# Fitting a nanobody to a carboxypeptidase-like regulatory domain

A surface that mixes exposed leucines with polar and charged side chains poses a chemical problem: a binder has to cover the nonpolar atoms while leaving the polar groups with either water or a new partner. The target here, a carboxypeptidase-like regulatory domain-containing protein from Bacteroidaceae, presents such a surface across its strands and loops.

Target sequence: MECKRIIAGLFIYAGFASSVFSQTTGKIVDANLHPVEGATIVMQLPDSTYLDATISAADGTFMLEPEPENYQLIVQHLLYQTRQVKGQARDAGVITLESKDYNLDEVVIEPRI

Starting nanobody (VHH): QWQLVESGGGLVQAGGSLRLSCTASGFTVSETLIAWYRQTAGNEREWVAFIYSSGRTVYAKSVKGRFTISRDNAKNTVYLQMNSLKPEDTAVYYCATELIDKRRGAEEHWGQGTPVTVSS

This is the structural model for those sequences.
């Protein structure tokens, strides 16, 4: 036995499944496509059953363990409007958040010191 | 239970300094973002400073260069060092976060606030 697609010429003994890990990934950005750190992402089935949740990293990326056929994500951040998106793929793509109010034009995001 | 408690507010003369503290219980401050907000009478709360789990900080234009947000993980506490205070900084200061509840999703949590008065 053993998966033939994992490494050329090694399939006889190497039992690696070449399947991806059970993860759904994506990236959170603002309206200027800058990464949004610290957004909470809650994954639910379409009927709103909770599956998993995580927080976006400094580069805006996130990873969720379940790999459901269909899902919705609830994305929240103190500075941004809550957004719900539907997904069907392991890559949820780029999710853009809009600022909560008019005064967010005054938000200054500093480069790292 | 998740809790945020602010302290360190008070009365100070213009040009003076104060350090506010935000102590968390029930969660670890280094695992989430912590924000300082302030509210003046008759106005909505406005954000002042953020510190992310990564340690990155963001400041509102009105306080940049005068205020510094920092974190002490051993005390599970976030600080707001406020220097060169102006009467316009008079407000009730709140710390806030968002936390994930497996049953309710993401929820905002706020402290009760600590009042700061800057006299001219």
């Amino acid at each position: 036995m053993e998966c033939k697609r994992i490494i050329a010429g090694l399939f006889i003994y190497a039992g690696f499944a070449s399947s991806v890990f059970s993860q759904t990934t994506g990236k959170i950005v603002d309206a200027n496509l800058h990464p949004v750190e610290g957004a909470t992402i809650v994954m639910q089935l379409p009927d709103s059953t909770y599956l998993d949740a995580t927080i976006s990293a400094a580069d805006g990326t996130f990873m969720l363990e379940p790999e459901p056929e269909n899902y919705q994500l609830i994305v929240q951040h103190l500075l941004y409007q809550t957004r719900q998106v539907k997904g069907q793929a392991r890559d949820a793509g780029v999710i853009t958040l809009e600022s909560k109010d008019y005064n967010l034009d005054e938000v200054v995001i500093e480069p790292r010191i | 239970q998740w809790q945020l408690v602010e302290s360190g507010g008070g009365l100070v003369q213009a040009g003076g300094s104060l350090r506010l503290s935000c102590t968390a219980s029930g969660f670890t401050v280094s695992e989430t973002l912590i924000a300082w907000y302030r509210q003046t009478a008759g106005n909505e709360r406005e954000w002042v400073a953020f510190i992310y789990s990564s340690g990155r900080t963001v400041y509102a234009k009105s306080v940049k260069g005068r205020f510094t947000i920092s974190r002490d993980n051993a005390k599970n506490t976030v600080y707001l060092q406020m220097n060169s205070l102006k009467p316009e900084d008079t407000a009730v200061y709140y710390c806030a976060t968002e936390l994930i509840d497996k049953r309710r999703g993401a929820e905002e949590h706020w402290g009760q606030g600590t009042p700061v008065t800057v006299s001219s």

Every structure and binding outcome below is computed, and none comes from measurement. Residues are numbered sequentially along each chain, without an antibody numbering scheme.

In the starting model, binder L33, W47 and F50 gather around the target's H77–L79 loop. From CDR2, Y52, S54 and R56 meet target E37, while I100 in CDR3 lies on target strand residues T40, A53, T54 and I55. Each design is made from and compared with the reference, the best design so far.

## 1. F50Y

With F50Y, predicted binding is weaker. Binder F50, in CDR2, rests against target H77, L78 and L79, whereas the mutant cannot be placed reliably. Tyrosine adds only a hydroxyl, which may be costly to bury beside leucines.

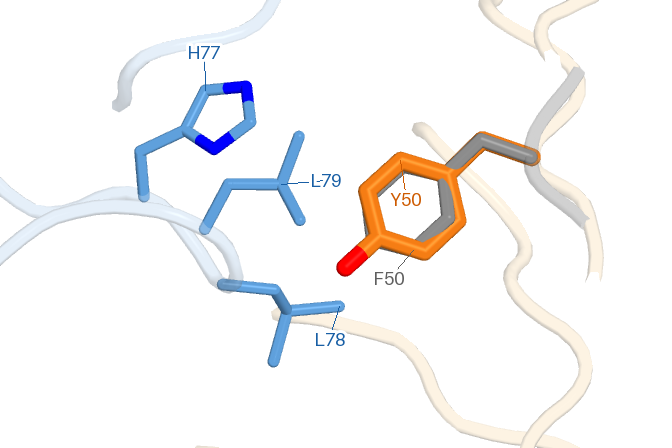
F50Y beside target H77, L78 and L79, with the old side chain gray, the new one orange and target residues blue. Each close-up shows one of several predicted models, with close polar atoms joined by dashes; the description keeps to bonds found in a majority of the models.

## 2. F50R and E108D

Together, F50R and E108D make the nanobody far less likely to bind, by the model. No dependable pose emerges. Arginine brings charge to the leucine contact, and aspartate shortens a side chain that touched target L78 and formed a salt bridge with target K100. Either could be responsible.

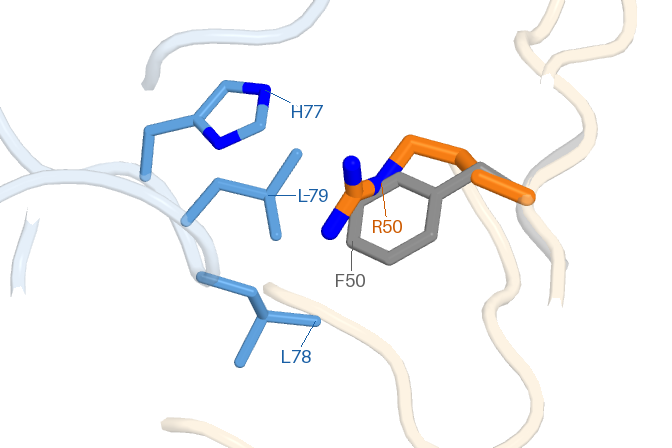
F50R laid onto the earlier pose, with target H77, L78 and L79.

## 3. E98T

E98T leaves predicted affinity about the same. In CDR3, E98 lies against target Q76, H77 and L78 and hydrogen-bonds to the H77 backbone. Threonine meets target T40 instead, in a shifted pose. The new contact may offset those lost, and the reference keeps E98.

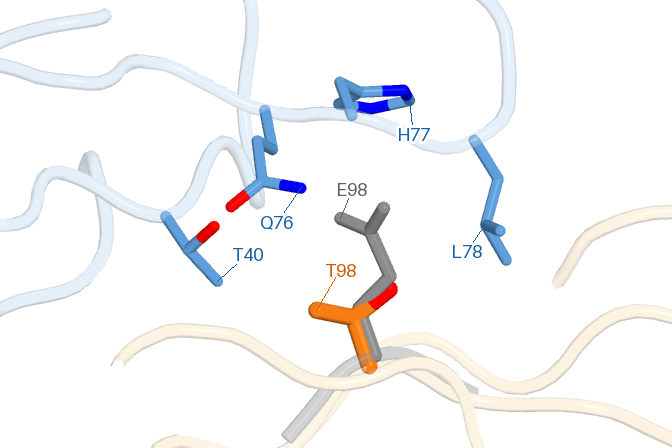
E98T with target T40, Q76, H77 and L78.

## 4. T97Q

T97Q is expected to hurt. Binder T97, in CDR3, only grazes target L78, yet the mutant has no reliable pose. So slight a contact does not explain the loss; threonine may help support the loop.

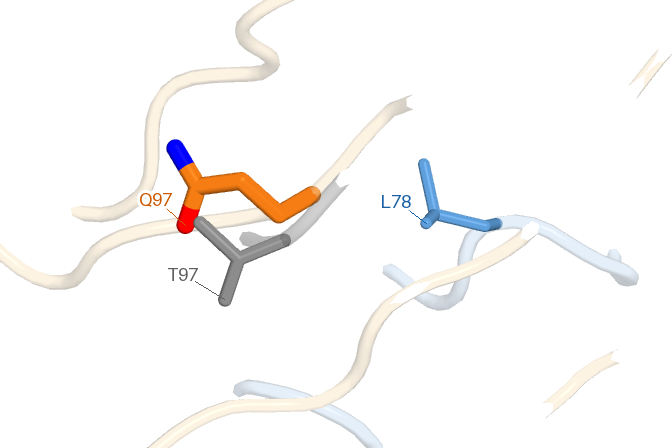
T97Q near target L78.

## 5. V58Y and E98N

Predicted affinity increases when V58Y and E98N come together. In CDR2, V58 brushes target V107 and V108, and tyrosine brushes only V107. Binder N98 replaces the glutamate's close contacts with light ones to target T40, Q76, H77 and L78. The pose moves, and binder F50 loses its packing against H77.

These contacts do not explain the gain, and neither mutation can be credited alone. Both enter the new reference.

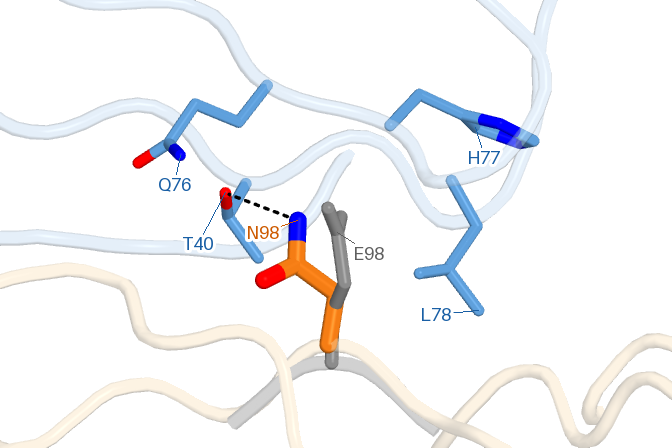
E98N with target T40, Q76, H77 and L78.

## 6. N98T

N98T weakens predicted binding. The binder shifts, and asparagine's light contacts give way to threonine sitting against target T40. Threonine branches next to the backbone, which may suit CDR3 less well in this reference.

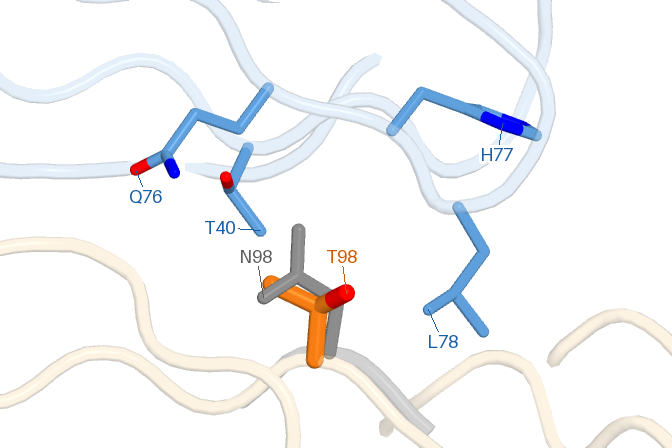
N98T among target T40, Q76, H77 and L78.

## 7. N98L

The N98L design is less likely to bind, by the model. Leucine presses on target T40, Q76 and H77 in an altered pose, where asparagine only skimmed them. It may be covering polar groups without offering them hydrogen bonds.

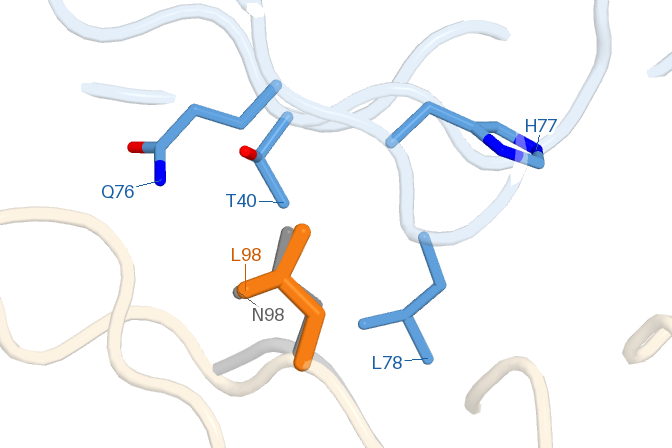
N98L with target T40, Q76, H77 and L78.

## 8. R103W

R103W decreases predicted affinity. Both side chains at this CDR3 position make only glancing contact with target Y50, though the pose changes. The large ring finds no new packing, but the contacts leave the cause unclear.

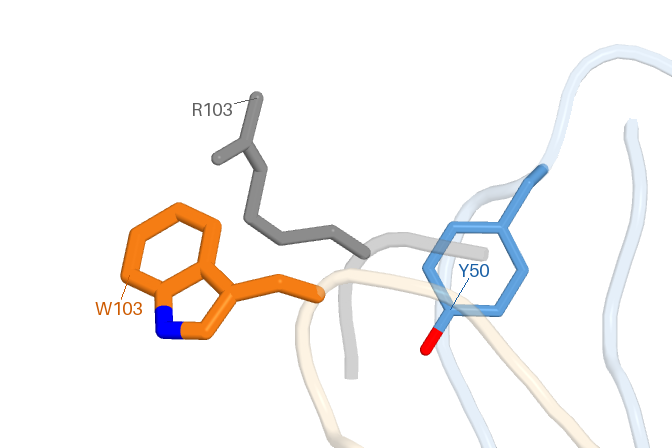
R103W near target Y50, with the old binder laid onto the new pose.

## 9. N98H

N98H is expected to hurt. The binder moves, and histidine settles against target T40, H77 and L78 more closely than asparagine did. As with leucine, the extra local packing may come at the expense of the overall fit. N98 stays.

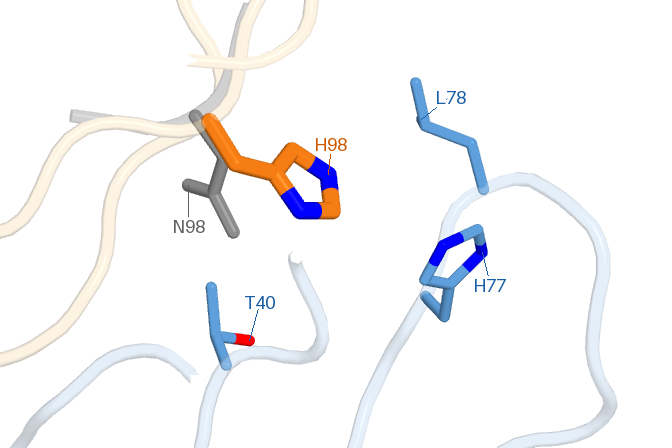
N98H with target T40, H77 and L78, the old binder laid onto the new pose.

## 10. S53R

With S53R, predicted binding is much weaker. Binder S53, in CDR2, hydrogen-bonds to target E37, and the arginine mutant has no trustworthy placement. Although its charge complements glutamate, arginine may be too long for a loop already so close to the target.

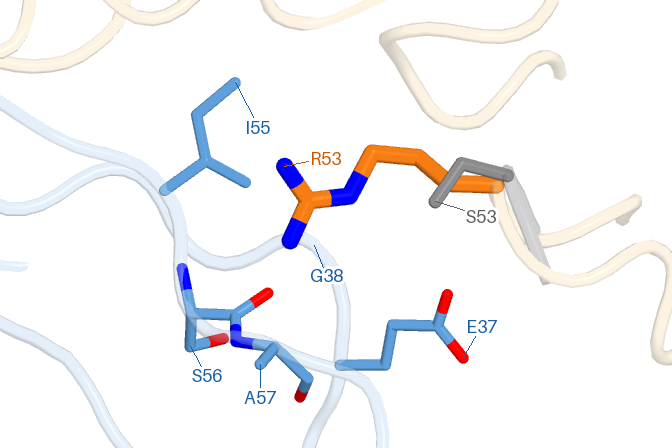
S53R laid onto the earlier pose, with target E37, G38, I55, S56 and A57.

## 11. T57L

T57L makes the nanobody more likely to bind, by the model. In CDR2, T57 has no consistent target contact, while leucine lightly reaches V108, I109 and E110 near the target's C terminus. Binder L33 gains packing on target G38, and binder F50 on target L78, although binder E108 loses its salt bridge to target K100. Better seating across the interface may explain the gain, and L57 is carried forward.

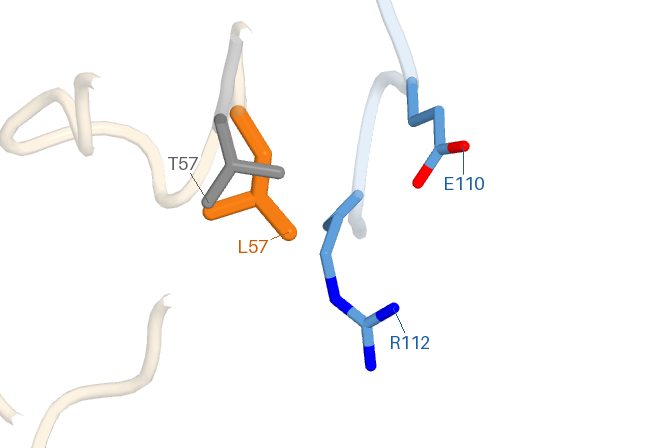
T57L with target E110 and R112.

## 12. N98T

On the reference carrying L57, N98T sharply decreases predicted affinity. Binder N98 now lies against target L78, whereas threonine only grazes L78 and T40. Binder K102 loses its salt bridge to target D52 and its hydrogen bond to the target A53 backbone. These losses seem to outweigh the restored bridge between binder E108 and target K100.

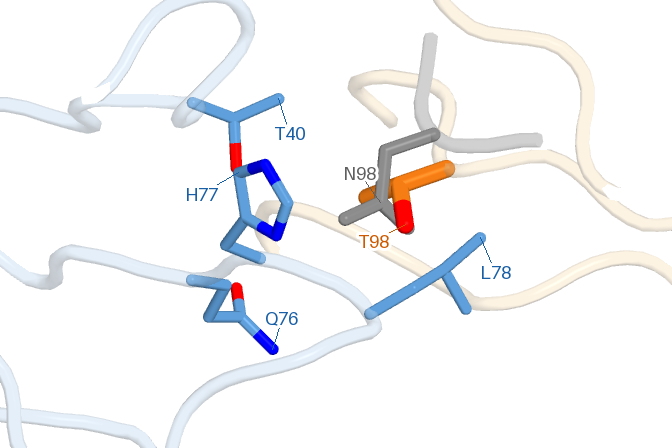
N98T beside target T40, Q76, H77 and L78.

## 13. L57W

Predicted binding is essentially unchanged by L57W. Tryptophan exchanges leucine's light contacts with target V108, I109 and E110 for packing on target P111. Aromatic rings often pair well with proline, but this trade appears even, and L57 remains.

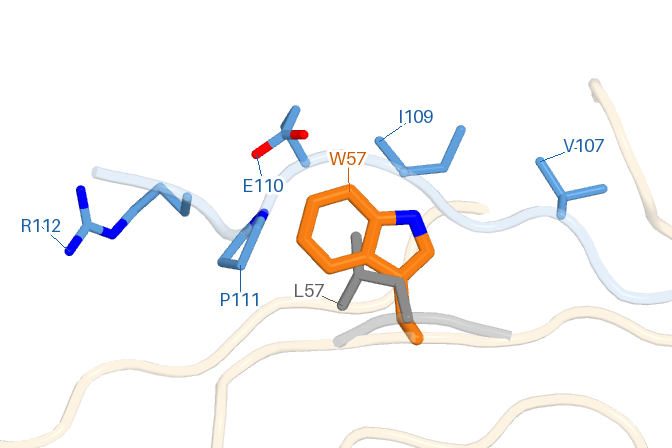
L57W along target V107 to R112.

## 14. E31Q

E31Q is expected neither to help nor to hurt. Neither side chain at this CDR1 position keeps in contact with the target, which probably explains why removing the charge matters little. The mutation is not kept.

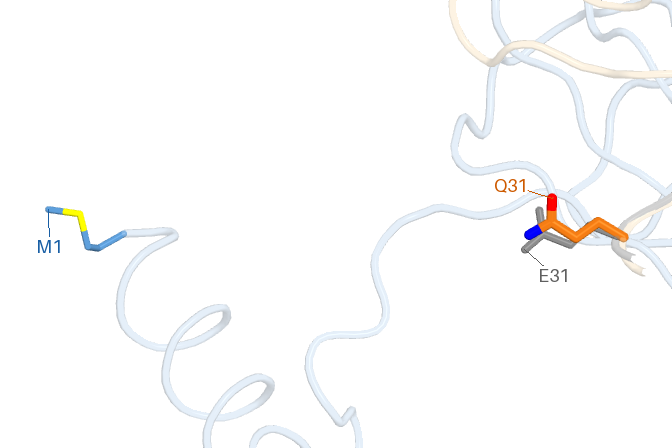
E31Q with target M1.

## 15. Y58I

Y58I strengthens predicted binding. Binder Y58 rests on target V107 and I109 in this reference, while isoleucine just reaches target L79. Elsewhere, the binder's framework residue Y37 gains packing against target L78. The smaller side chain may let the nanobody settle onto the leucine loop. I58 joins the reference.

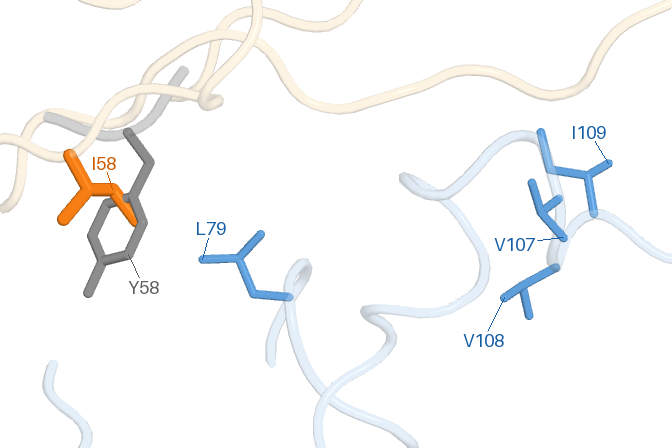
Y58I with target L79, V107, V108 and I109.

## 16. N98T

With I58 in place, N98T leaves predicted affinity about level. Asparagine and threonine both sit against target T40. Binder K102 loses its hydrogen bond to the target A53 backbone but gains packing on target Y50, and binder E108 again pairs with target K100. These exchanges may cancel, and the reference retains N98.

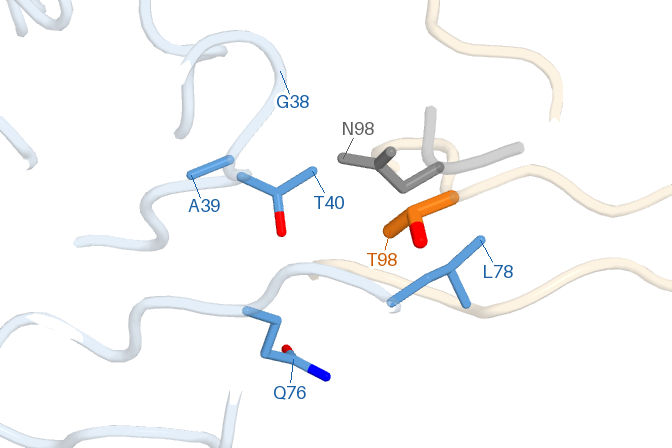
N98T with target G38, A39, T40, Q76 and L78.

## 17. S53K and S54K

The combination of S53K and S54K is expected to hurt greatly. Binder position 53 touches target E37 lightly before and after, but K54 loses the side-chain and backbone hydrogen bonds that S54 made to E37. Binder Y37 and Y52 also lose packing on target L78 and H77, respectively. New contacts, from binder L33 to target L78 and from binder R56 and I58 to target I109, do not compensate. The lost hydrogen bonds are a plausible cause, though neither mutation is tested alone.

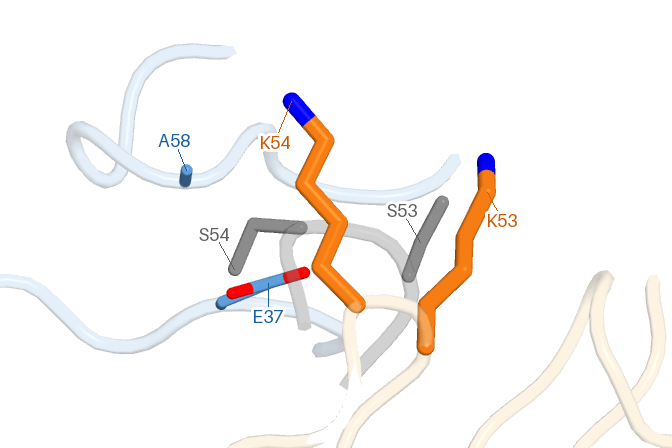
S53K and S54K with target E37 and A58.

## The final design

The best design is design 15, which differs from the start by T57L, V58I and E98N. Its predicted binding is far stronger than that of the starting nanobody, and its interface is modelled with confidence.

Final sequence: QWQLVESGGGLVQAGGSLRLSCTASGFTVSETLIAWYRQTAGNEREWVAFIYSSGRLIYAKSVKGRFTISRDNAKNTVYLQMNSLKPEDTAVYYCATNLIDKRRGAEEHWGQGTPVTVSS

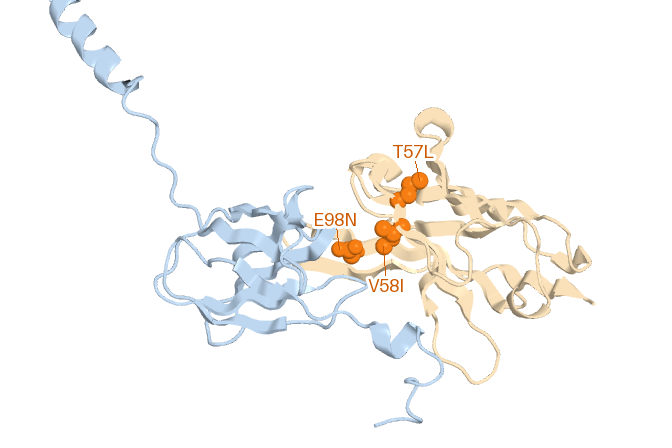
The final complex, with the target pale blue, the binder pale orange and side chains that differ from the start as orange spheres.

## What this target wants from a binder

The predictions favor a largely aromatic cover for target L78 and L79, supplied by binder Y37, W47 and F50, with L33 alongside on target G38 and H77. Phenylalanine is preferred at binder position 50, where even an added hydroxyl is expected to hurt.

Around target E37, they favor small serines at binder positions 53 and 54, with S54 providing hydrogen bonds, Y52 packing and R56 the salt bridge. Both designs that put long, positive side chains in place of these serines have much weaker predicted binding. On the target strands, binder I100 supplies nonpolar contact and binder K102 pairs with target D52.

Near the target's C-terminal stretch, the model favors leucine at binder position 57, where tryptophan does about as well, and isoleucine over tyrosine at 58. In CDR3 it favors keeping T97 and R103, and prefers asparagine at 98 to leucine or histidine despite their closer packing. Replacing that asparagine with threonine ranges from neutral to a large predicted loss, so the choice there needs checking whenever the rest of the interface changes.